# Reshaping a nanobody against an EthD domain

A lone tryptophan lay among the strand and helix residues that formed the nanobody's site on an EthD domain-containing protein from Actinomycetota. Every structure and binding outcome described here was computed, not measured.

Target sequence: MVRAIVLYEQEPDAARYEQHVELCRKVPGGTFRHGKIFGAPMGEPPYRHYAEWEWPDMDAFKAAARSEEFMATGKDAMEMGGKLSVMFADVA

Starting nanobody: QLQLVESGGGLVQAGGSMRLSCAASRNTFFDPVGWHRQAPGKQRELVAKIVLGWIIYADSVKGRFTISRDNTKNTVYLQMNSLKVEDTAVYYCAALVLGRREYYWGQGTQVTVSS

Backbone model:
């Protein structure tokens, strides 16, 4: 399993973020999940919102990465603004 | 094996502009690619990167630096405007080759901003 992970340092504006989520759900071949980060056991959490896509393998991820739908999420994230981090991970 | 070669660095006065180039030995269109920098005695830090249509900048360079990619030339650029002495560092091009799950780094190019 391959994941693309997006972490937001601050809560995105709710109405604007709903528009972004609709684009994220169109990305092919995978499952999109997101939600608020409600806390940490020690101190303040460094991030406030979480999003991810999960694909069955690297080939499925690469196919999604070529799609106009995935490119649109990137363009929309830049327009929406805010400070975020994007990471890729394998799920063992 | 992917090779990355940076060029365009040098000495520039504060307030000036400079454009860095990173030539890749093969197509990296789908691989994350970007620029990092390291000042003496500091940790290497992200400057800008392109991740599958996502463009991310460090806060310290937003509005002054622009990353772009020309896939017909397998080249990534960093346009640096309104340069400050604090931008003085060795600038590295890096790519994450997704299929190998490995970062590849260039040799670096020195940028020196004088007051």
């Amino acid at each position: 399993m391959v994941r693309a992970i997006v972490l937001y340092e601050q809560e995105p504006d709710a109405a604007r973020y709903e528009q972004h989520v609709e684009l994220c759900r169109k990305v092919p071949g995978g499952t999109f999940r997101h939600g608020k980060i409600f806390g940490a056991p020690m101190g303040e959490p460094p991030y406030r919102h979480y999003a991810e896509w999960e694909w069955p393998d690297m080939d499925a991820f690469k196919a999604a990465a070529r799609s106009e739908e995935f490119m649109a999420t990137g363009k929309d994230a830049m327009e929406m603004g805010g400070k975020l981090s994007v990471m890729f991970a394998d799920v063992a | 094996q992917l090779q990355l070669v940076e060029s365009g660095g040098g000495l520039v006065q504060a307030g000036g502009s400079m454009r860095l180039s990173c030539a890749a030995s093969r197509n990296t269109f789908f691989d994350p690619v970007g620029w990092h920098r390291q000042a003496p005695g500091k940790q290497r830090e992200l400057v800008a990167k392109i991740v599958l249509g996502w463009i991310i900048y460090a806060d310290s360079v937003k509005g002054r630096f622009t990353i772009s990619r020309d896939n017909t030339k397998n080249t990534v650029y960093l346009q640096m405007n309104s340069l400050k002495v604090e931008d003085t560092a060795v600038y590295y091009c890096a790519a994450l080759v997704l299929g190998r799950r490995e970062y590849y780094w260039g040799q670096g190019t020195q940028v020196t901003v004088s007051s």

Numbering runs sequentially along each chain and follows no antibody scheme. That target tryptophan, W53, met binder W54 in CDR2. The binder's CDR1 reached target A65, R66, M71 and F88, while CDR3 met target M58, F61 and D90. Binder D59, in the framework, formed a salt bridge with target K83.

All replacements were made in the binder. Each candidate was built from, and compared with, the best design up to that point, called the parent sequence.

## Candidate 1: W54→T + G99→W

Binder W54 touched target V6, W53, T73, G74, A77, L84 and V86 and hydrogen-bonded to T73, whereas G99 in CDR3 had no consistent partner. The pair was predicted to weaken binding and was dropped. No reliable arrangement of the complex emerged. Threonine probably could not fill the space left by tryptophan, although either replacement may have contributed.

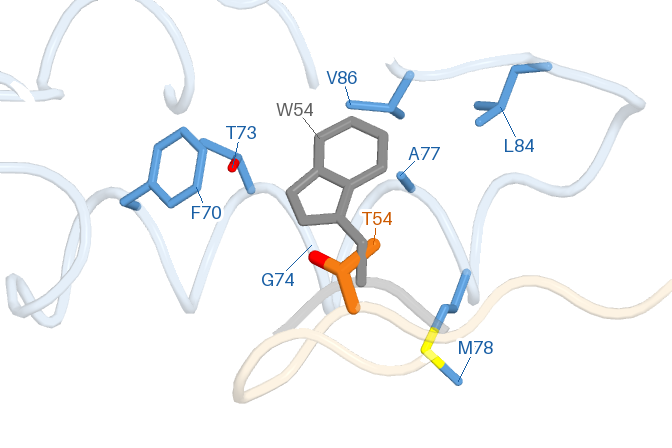
W54→T overlaid on the parent's pose near target T73, G74 and L84, with the old side chain gray, the new one orange and target residues blue. In every panel, a dashed line is a polar contact in that particular model; the text follows the consensus of the predictions, so the two can differ.

## Candidate 2: F30→R + W54→S

In CDR1, F30 rested against target A65 and R66, while binder W54 spanned helix and strand residues. The candidate scored below the parent sequence and could not be placed with confidence. Exchanging two aromatic side chains for polar ones probably sacrificed hydrophobic burial.

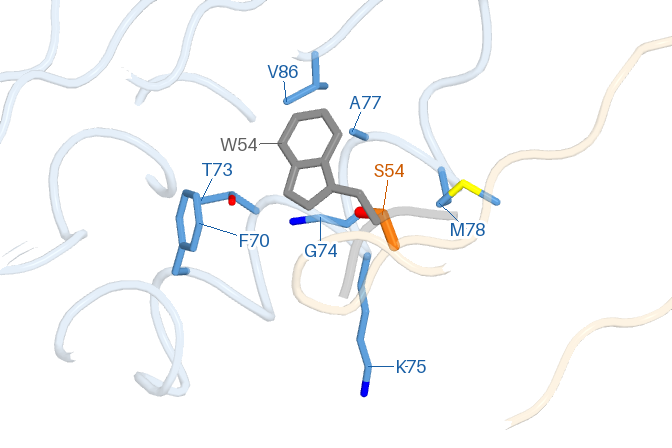
W54→S with target F70, T73, G74 and V86.

## Candidate 3: I56→T

I56 in CDR2 lay against target V86. Threonine was predicted to strengthen binding and entered the parent sequence. T56 hydrogen-bonded to the backbone of target L84, and binder K49 to that of target V86. Binder F30 also reached target K62, though binder R101 lost some contact with target D90. Threonine keeps isoleucine's branched shape but adds a hydroxyl, which plausibly suited the accessible backbone of this strand.

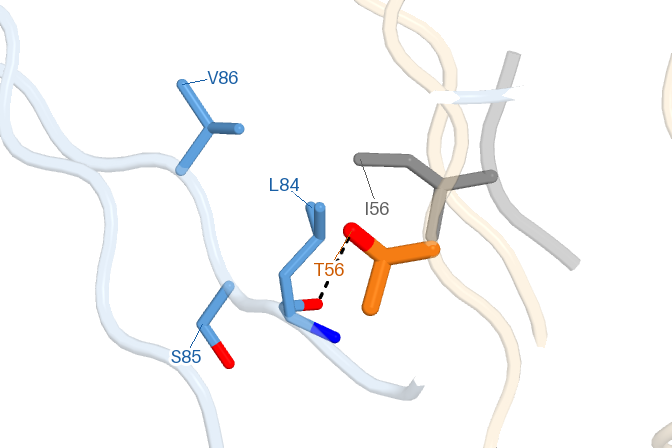
I56→T beside target L84, S85 and V86.

## Candidate 4: K49→W + L52→V

Within CDR2, K49 held its hydrogen bond to the target V86 backbone, and L52 contacted target F61, A65 and F70. The candidate came out ahead in the prediction, and both replacements were kept.

W49 now leaned on target V86, and V52 retained target A65 and F70. Both recently gained backbone hydrogen bonds disappeared, as did binder W54's contact with target V86. Better nonpolar fit may have outweighed these losses, but neither replacement was tested alone.

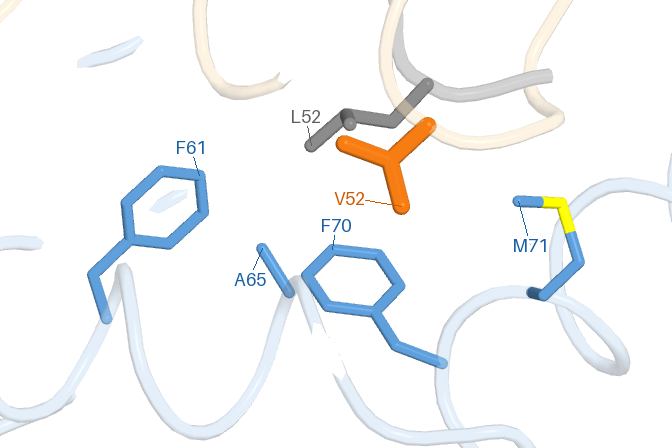
L52→V among target F61, A65, F70 and M71.

## Candidate 5: F30→V + I55→L

Binder F30 touched target K62, A65 and R66, and I55 in CDR2 touched target M78. Together the replacements were predicted to stabilize the complex, and both were carried forward. V30 kept target A65 and R66, L55 kept target M78, and binder V51 parted from target F88. The contacts did not explain the gain.

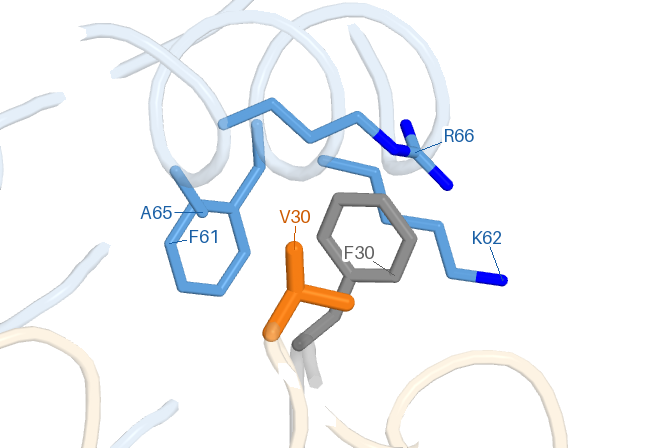
F30→V beside target F61, K62, A65 and R66.

## Candidate 6: V30→Q + W54→Y

Binder V30 met target A65 and R66. Binder W54 by now occupied a pocket formed by target V6, H20, W53, T73, G74, A77 and L84. This candidate came out behind in the prediction. Y54 preserved the hydrogen bond to target T73 but missed V6, H20 and W53, and Q30 lost target R66. A single ring apparently could not reach as far as tryptophan's fused pair.

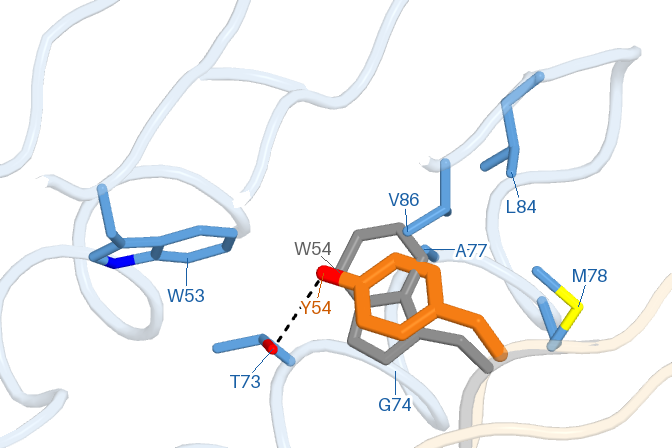
W54→Y with target W53, T73, A77 and L84.

## Candidate 7: P32→N + G53→A

P32 in CDR1 sat against target F88, while binder G53 only grazed target M71, G74, K75 and M78. The pair was predicted to weaken binding greatly. A53 gained firmer contact with target M71, but N32 scarcely reached target F88, and binder V30 lost both partners. Losing proline's rigidity, or adding a methyl group close to the helix, may have shifted the loops.

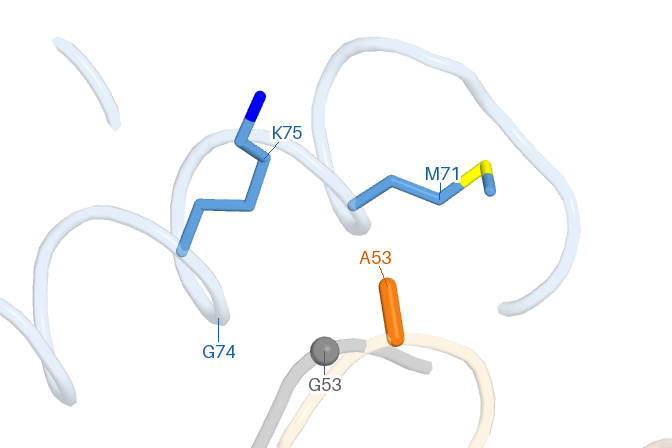
G53→A beside target M71, G74 and K75.

## Candidate 8: P32→G + L55→I

Binder P32 and L55 contacted target F88 and M78, respectively. The candidate scored far below the parent sequence, with no dependable placement on the target. Glycine may have loosened CDR1 while removing a nonpolar contact. Isoleucine had been accommodated at position 55 earlier, making it the less likely cause.

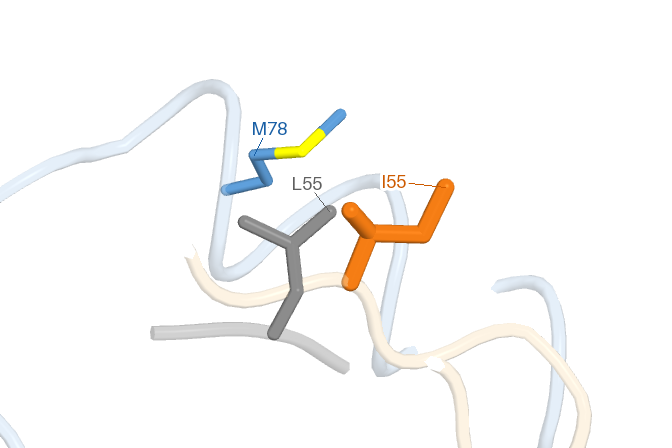
L55→I next to target M78.

## Candidate 9: W54→F + L55→I

Binder W54 filled its pocket and bonded to target T73, while neighboring L55 met target M78. These replacements were predicted to destabilize the complex. I55 kept its partner, and F54 touched target G74, A77, M78 and L84 but not V6, H20 or W53. Phenylalanine's shorter reach and lack of a side-chain hydrogen-bond donor offered a likely explanation.

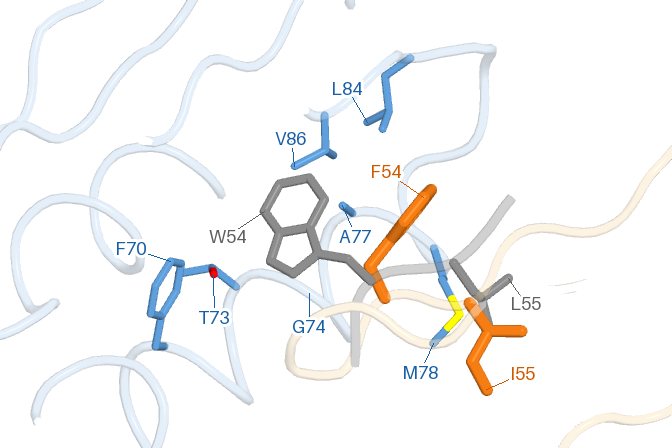
W54→F + L55→I with target T73, G74, M78 and L84.

## Candidate 10: F29→Y + V30→D

In CDR1, F29 lay against target M71, and V30 against target A65 and R66. The prediction put this candidate behind the parent sequence. D30 touched target K62 and formed a salt bridge with target R66, while Y29 left target M71 for R66. Charged groups give up favorable contact with water when they pair, so the bridge may not have repaid the lost nonpolar contacts.

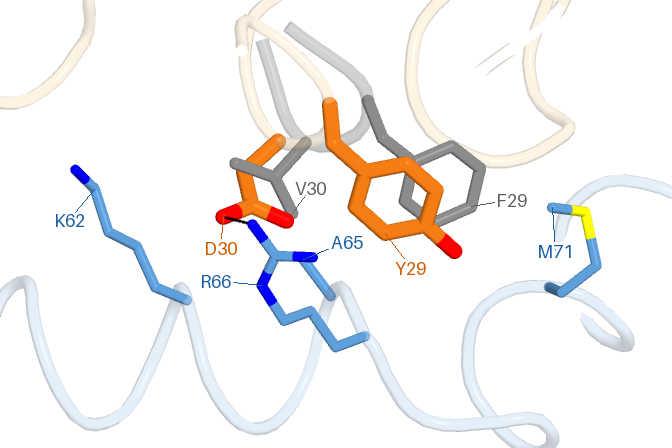
F29→Y + V30→D near target K62, A65, R66 and M71.

## Candidate 11: W49→F + L55→N

Binder W49 covered target L84 and V86, and binder L55 adjoined target M78. Predicted binding weakened sharply. F49 only brushed target V86, and N55 hardly met target M78. These hydrophobic patches seemed to favor side chains both large enough to reach them and nonpolar enough to match.

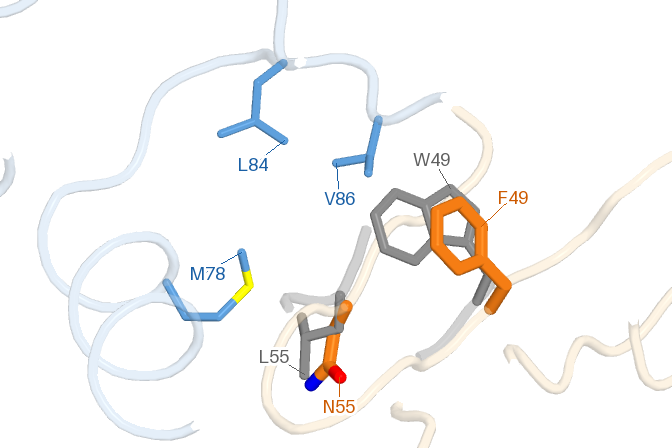
W49→F + L55→N with target M78, L84 and V86.

## Candidate 12: W54→E

Binder W54 extended from target T73 to target V6, H20 and W53. With glutamate as its only change, the candidate scored far below the parent sequence and yielded no trustworthy pose. This isolated the effect of position 54. A largely nonpolar pocket would be expected to accommodate a smaller, charged side chain poorly.

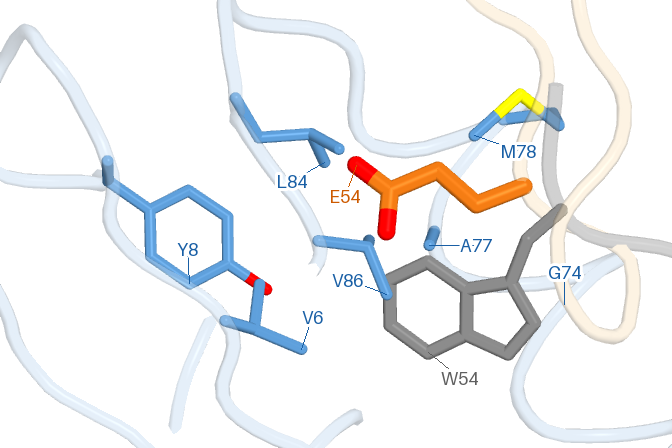
W54→E overlaid on the parent's pose near target V6, Y8, A77 and L84.

## Candidate 13: G53→A + L98→H

Binder G53 skimmed the target helix around G74, and L98 in CDR3 nestled against target M58, F61 and F88. The pair was predicted to destabilize the complex severely. H98 kept target M58 and hydrogen-bonded to D90 but gave up both aromatic partners. A53 met target M71, and binder V30 and P32 lost their contacts. Candidate 7 had shown a similar retreat of CDR1, suggesting that the shared alanine displaced the binder.

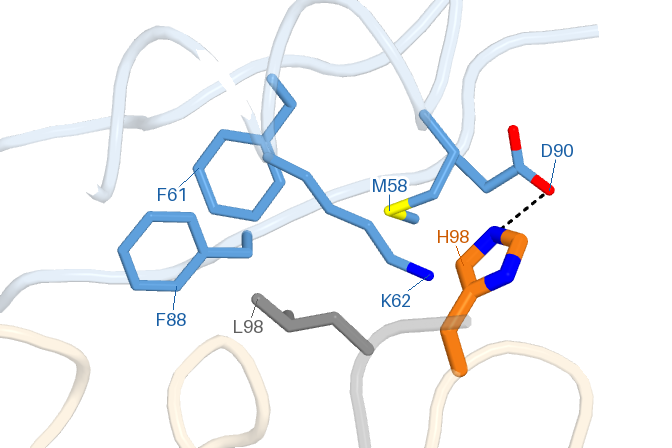
L98→H among target M58, F61, F88 and D90.

## Candidate 14: V30→F + L98→W

Binder V30 contacted target A65 and R66, and binder L98 the cluster of target M58, F61 and F88. The candidate came out far behind in the prediction. F30 reached only target K62, W98 found no lasting partner, and binder P32 separated from target F88. Since earlier parents had carried F30, excess bulk at position 98 was the likelier difficulty.

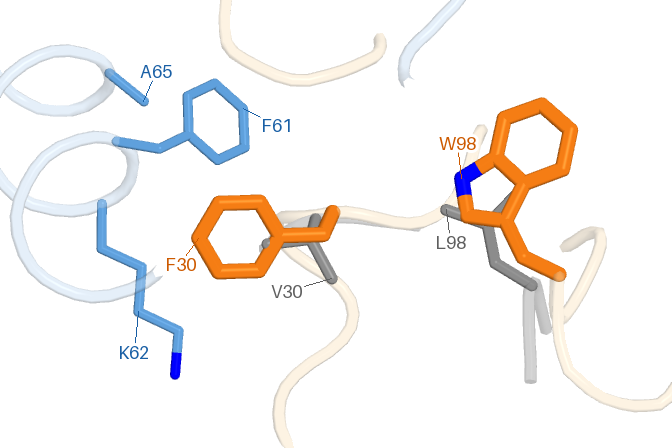
V30→F + L98→W near target F61, K62 and A65, with the parent overlaid on the new pose.

## Candidate 15: W54→L + R101→N

Binder W54 sat in its pocket, and R101 in CDR3 formed a salt bridge with target D90. A large weakening of binding was predicted, and the binder's position was uncertain. Leucine, though hydrophobic, lacks tryptophan's reach and hydrogen bond, and asparagine lacks arginine's charge. Either loss could have mattered.

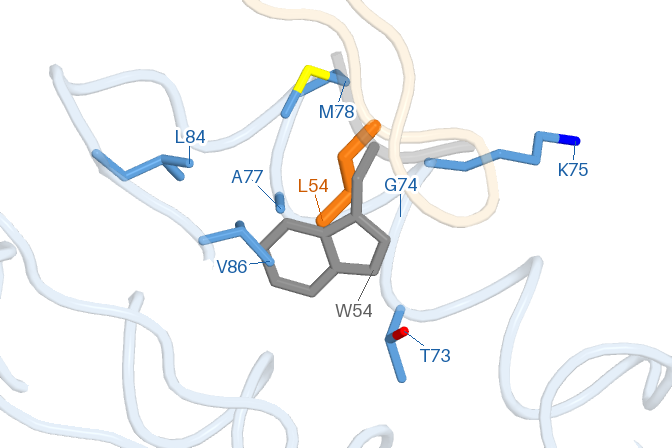
W54→L overlaid on the parent's pose near target T73, G74, A77 and L84.

## Candidate 16: G53→P + L55→I

Binder G53 lay lightly along the target helix bearing M78, the partner of binder L55. This candidate fell far below the parent sequence. P53 pressed against target F70, M71 and G74, but I55 lost steady contact, binder V52 left target A65 and F70, and binder W49 left target V86. As with alanine, a side chain at binder position 53 seemed to gain contact at the expense of other residues.

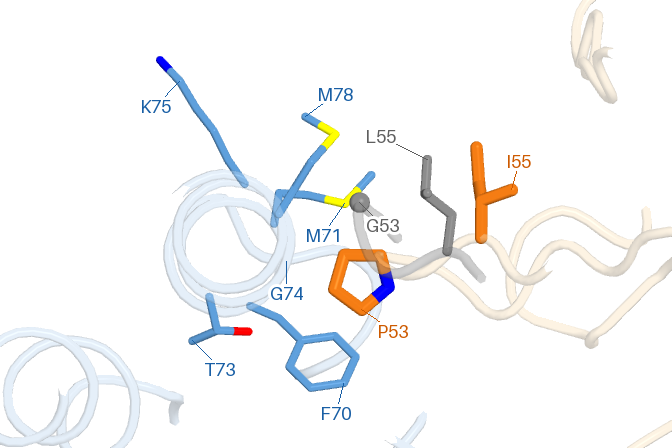
G53→P + L55→I beside target F70, M71, G74 and M78.

## Candidate 17: V30→E + W54→T

Binder V30 adjoined target A65 and R66, and binder W54 held the pocket beside target T73. The replacements were predicted to destabilize the complex greatly, and no convincing pose resulted. The likely cost was again an underfilled pocket, which any attraction between E30 and target R66 did not offset.

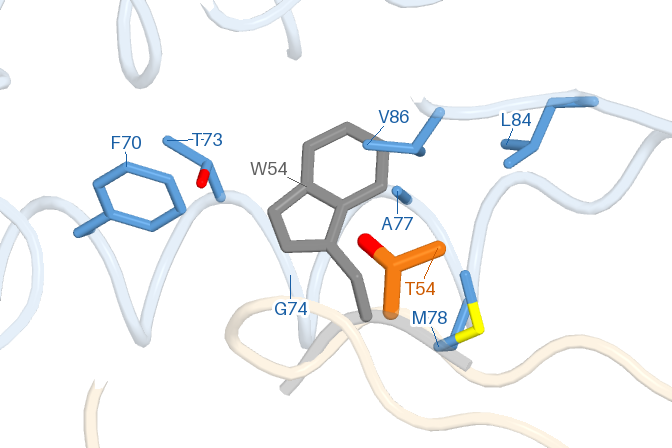
W54→T overlaid on the parent's pose near target F70, T73, A77 and V86.

## Candidate 18: F29→Y + P32→L

Binder F29 and P32 touched target M71 and F88, respectively. In the prediction, the candidate finished far behind. L32 still reached target F88, but Y29 moved to target R66, which also formed a salt bridge with binder D31. Binder V30 lost both partners. Proline's value may therefore have lain in shaping CDR1 as well as in its direct contact.

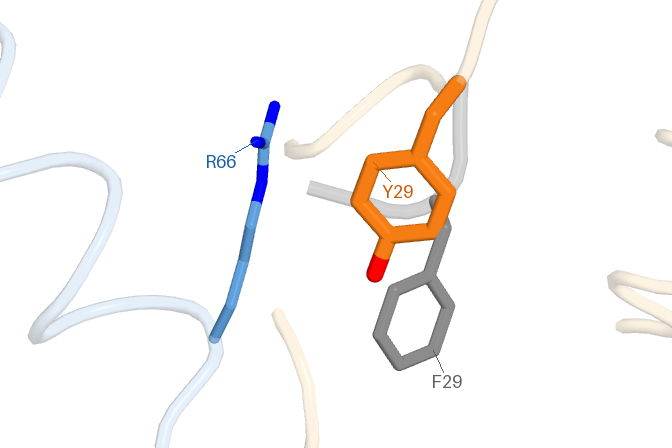
F29→Y beside target R66, with the parent overlaid on the new pose.

## Candidate 19: L96→I + R101→E

In CDR3, L96 rested on target F88 and R101 paired with target D90. The candidate scored far below the parent sequence and could not be positioned reliably. Charge reversal probably turned attraction into repulsion, although isoleucine's different branching may also have disturbed the loop.

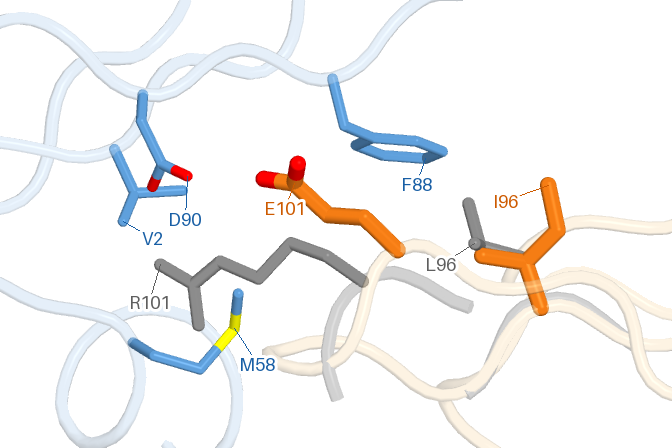
L96→I + R101→E overlaid on the parent's pose near target V2, M58, F88 and D90.

## The final design

Candidate 5 was the best overall, carrying F30→V + K49→W + L52→V + I55→L + I56→T. It scored far above the starting nanobody, and its interface was predicted with confidence.

Final sequence: QLQLVESGGGLVQAGGSMRLSCAASRNTFVDPVGWHRQAPGKQRELVAWIVVGWLTYADSVKGRFTISRDNTKNTVYLQMNSLKVEDTAVYYCAALVLGRREYYWGQGTQVTVSS

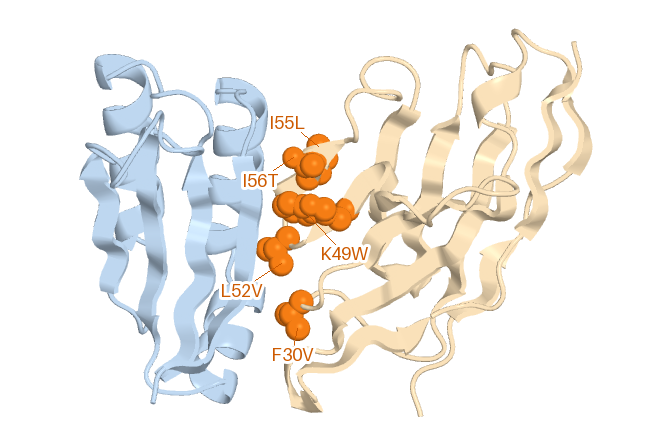
The whole final complex, with the target pale blue, the binder pale orange and side chains that differ from the start as orange spheres.

## What this target wants from a binder

The predictions favored a mainly hydrophobic interface built around binder W54, which reached target V6, H20 and W53 while hydrogen-bonding to T73. Around it, binder W49 covered target L84 and V86, L55 met target M78, and F29 met target M71. Compact valines at binder positions 30 and 52 suited the helical surface around target A65. Binder P32, L96 and L98 gathered on target F88, and two salt bridges joined binder D59 and R101 to target K83 and D90. Threonine was preferred to isoleucine at binder position 56, although its hydrogen bond did not persist.

Every candidate that replaced binder W54 lost ground, even with another aromatic ring. The predictions also disfavored candidates that enlarged binder G53, replaced P32 or L98, or removed the positive charge of R101, though these lessons came from paired replacements. New hydrogen bonds and salt bridges did not rescue candidates that gave up nonpolar contacts in CDR1 or CDR3.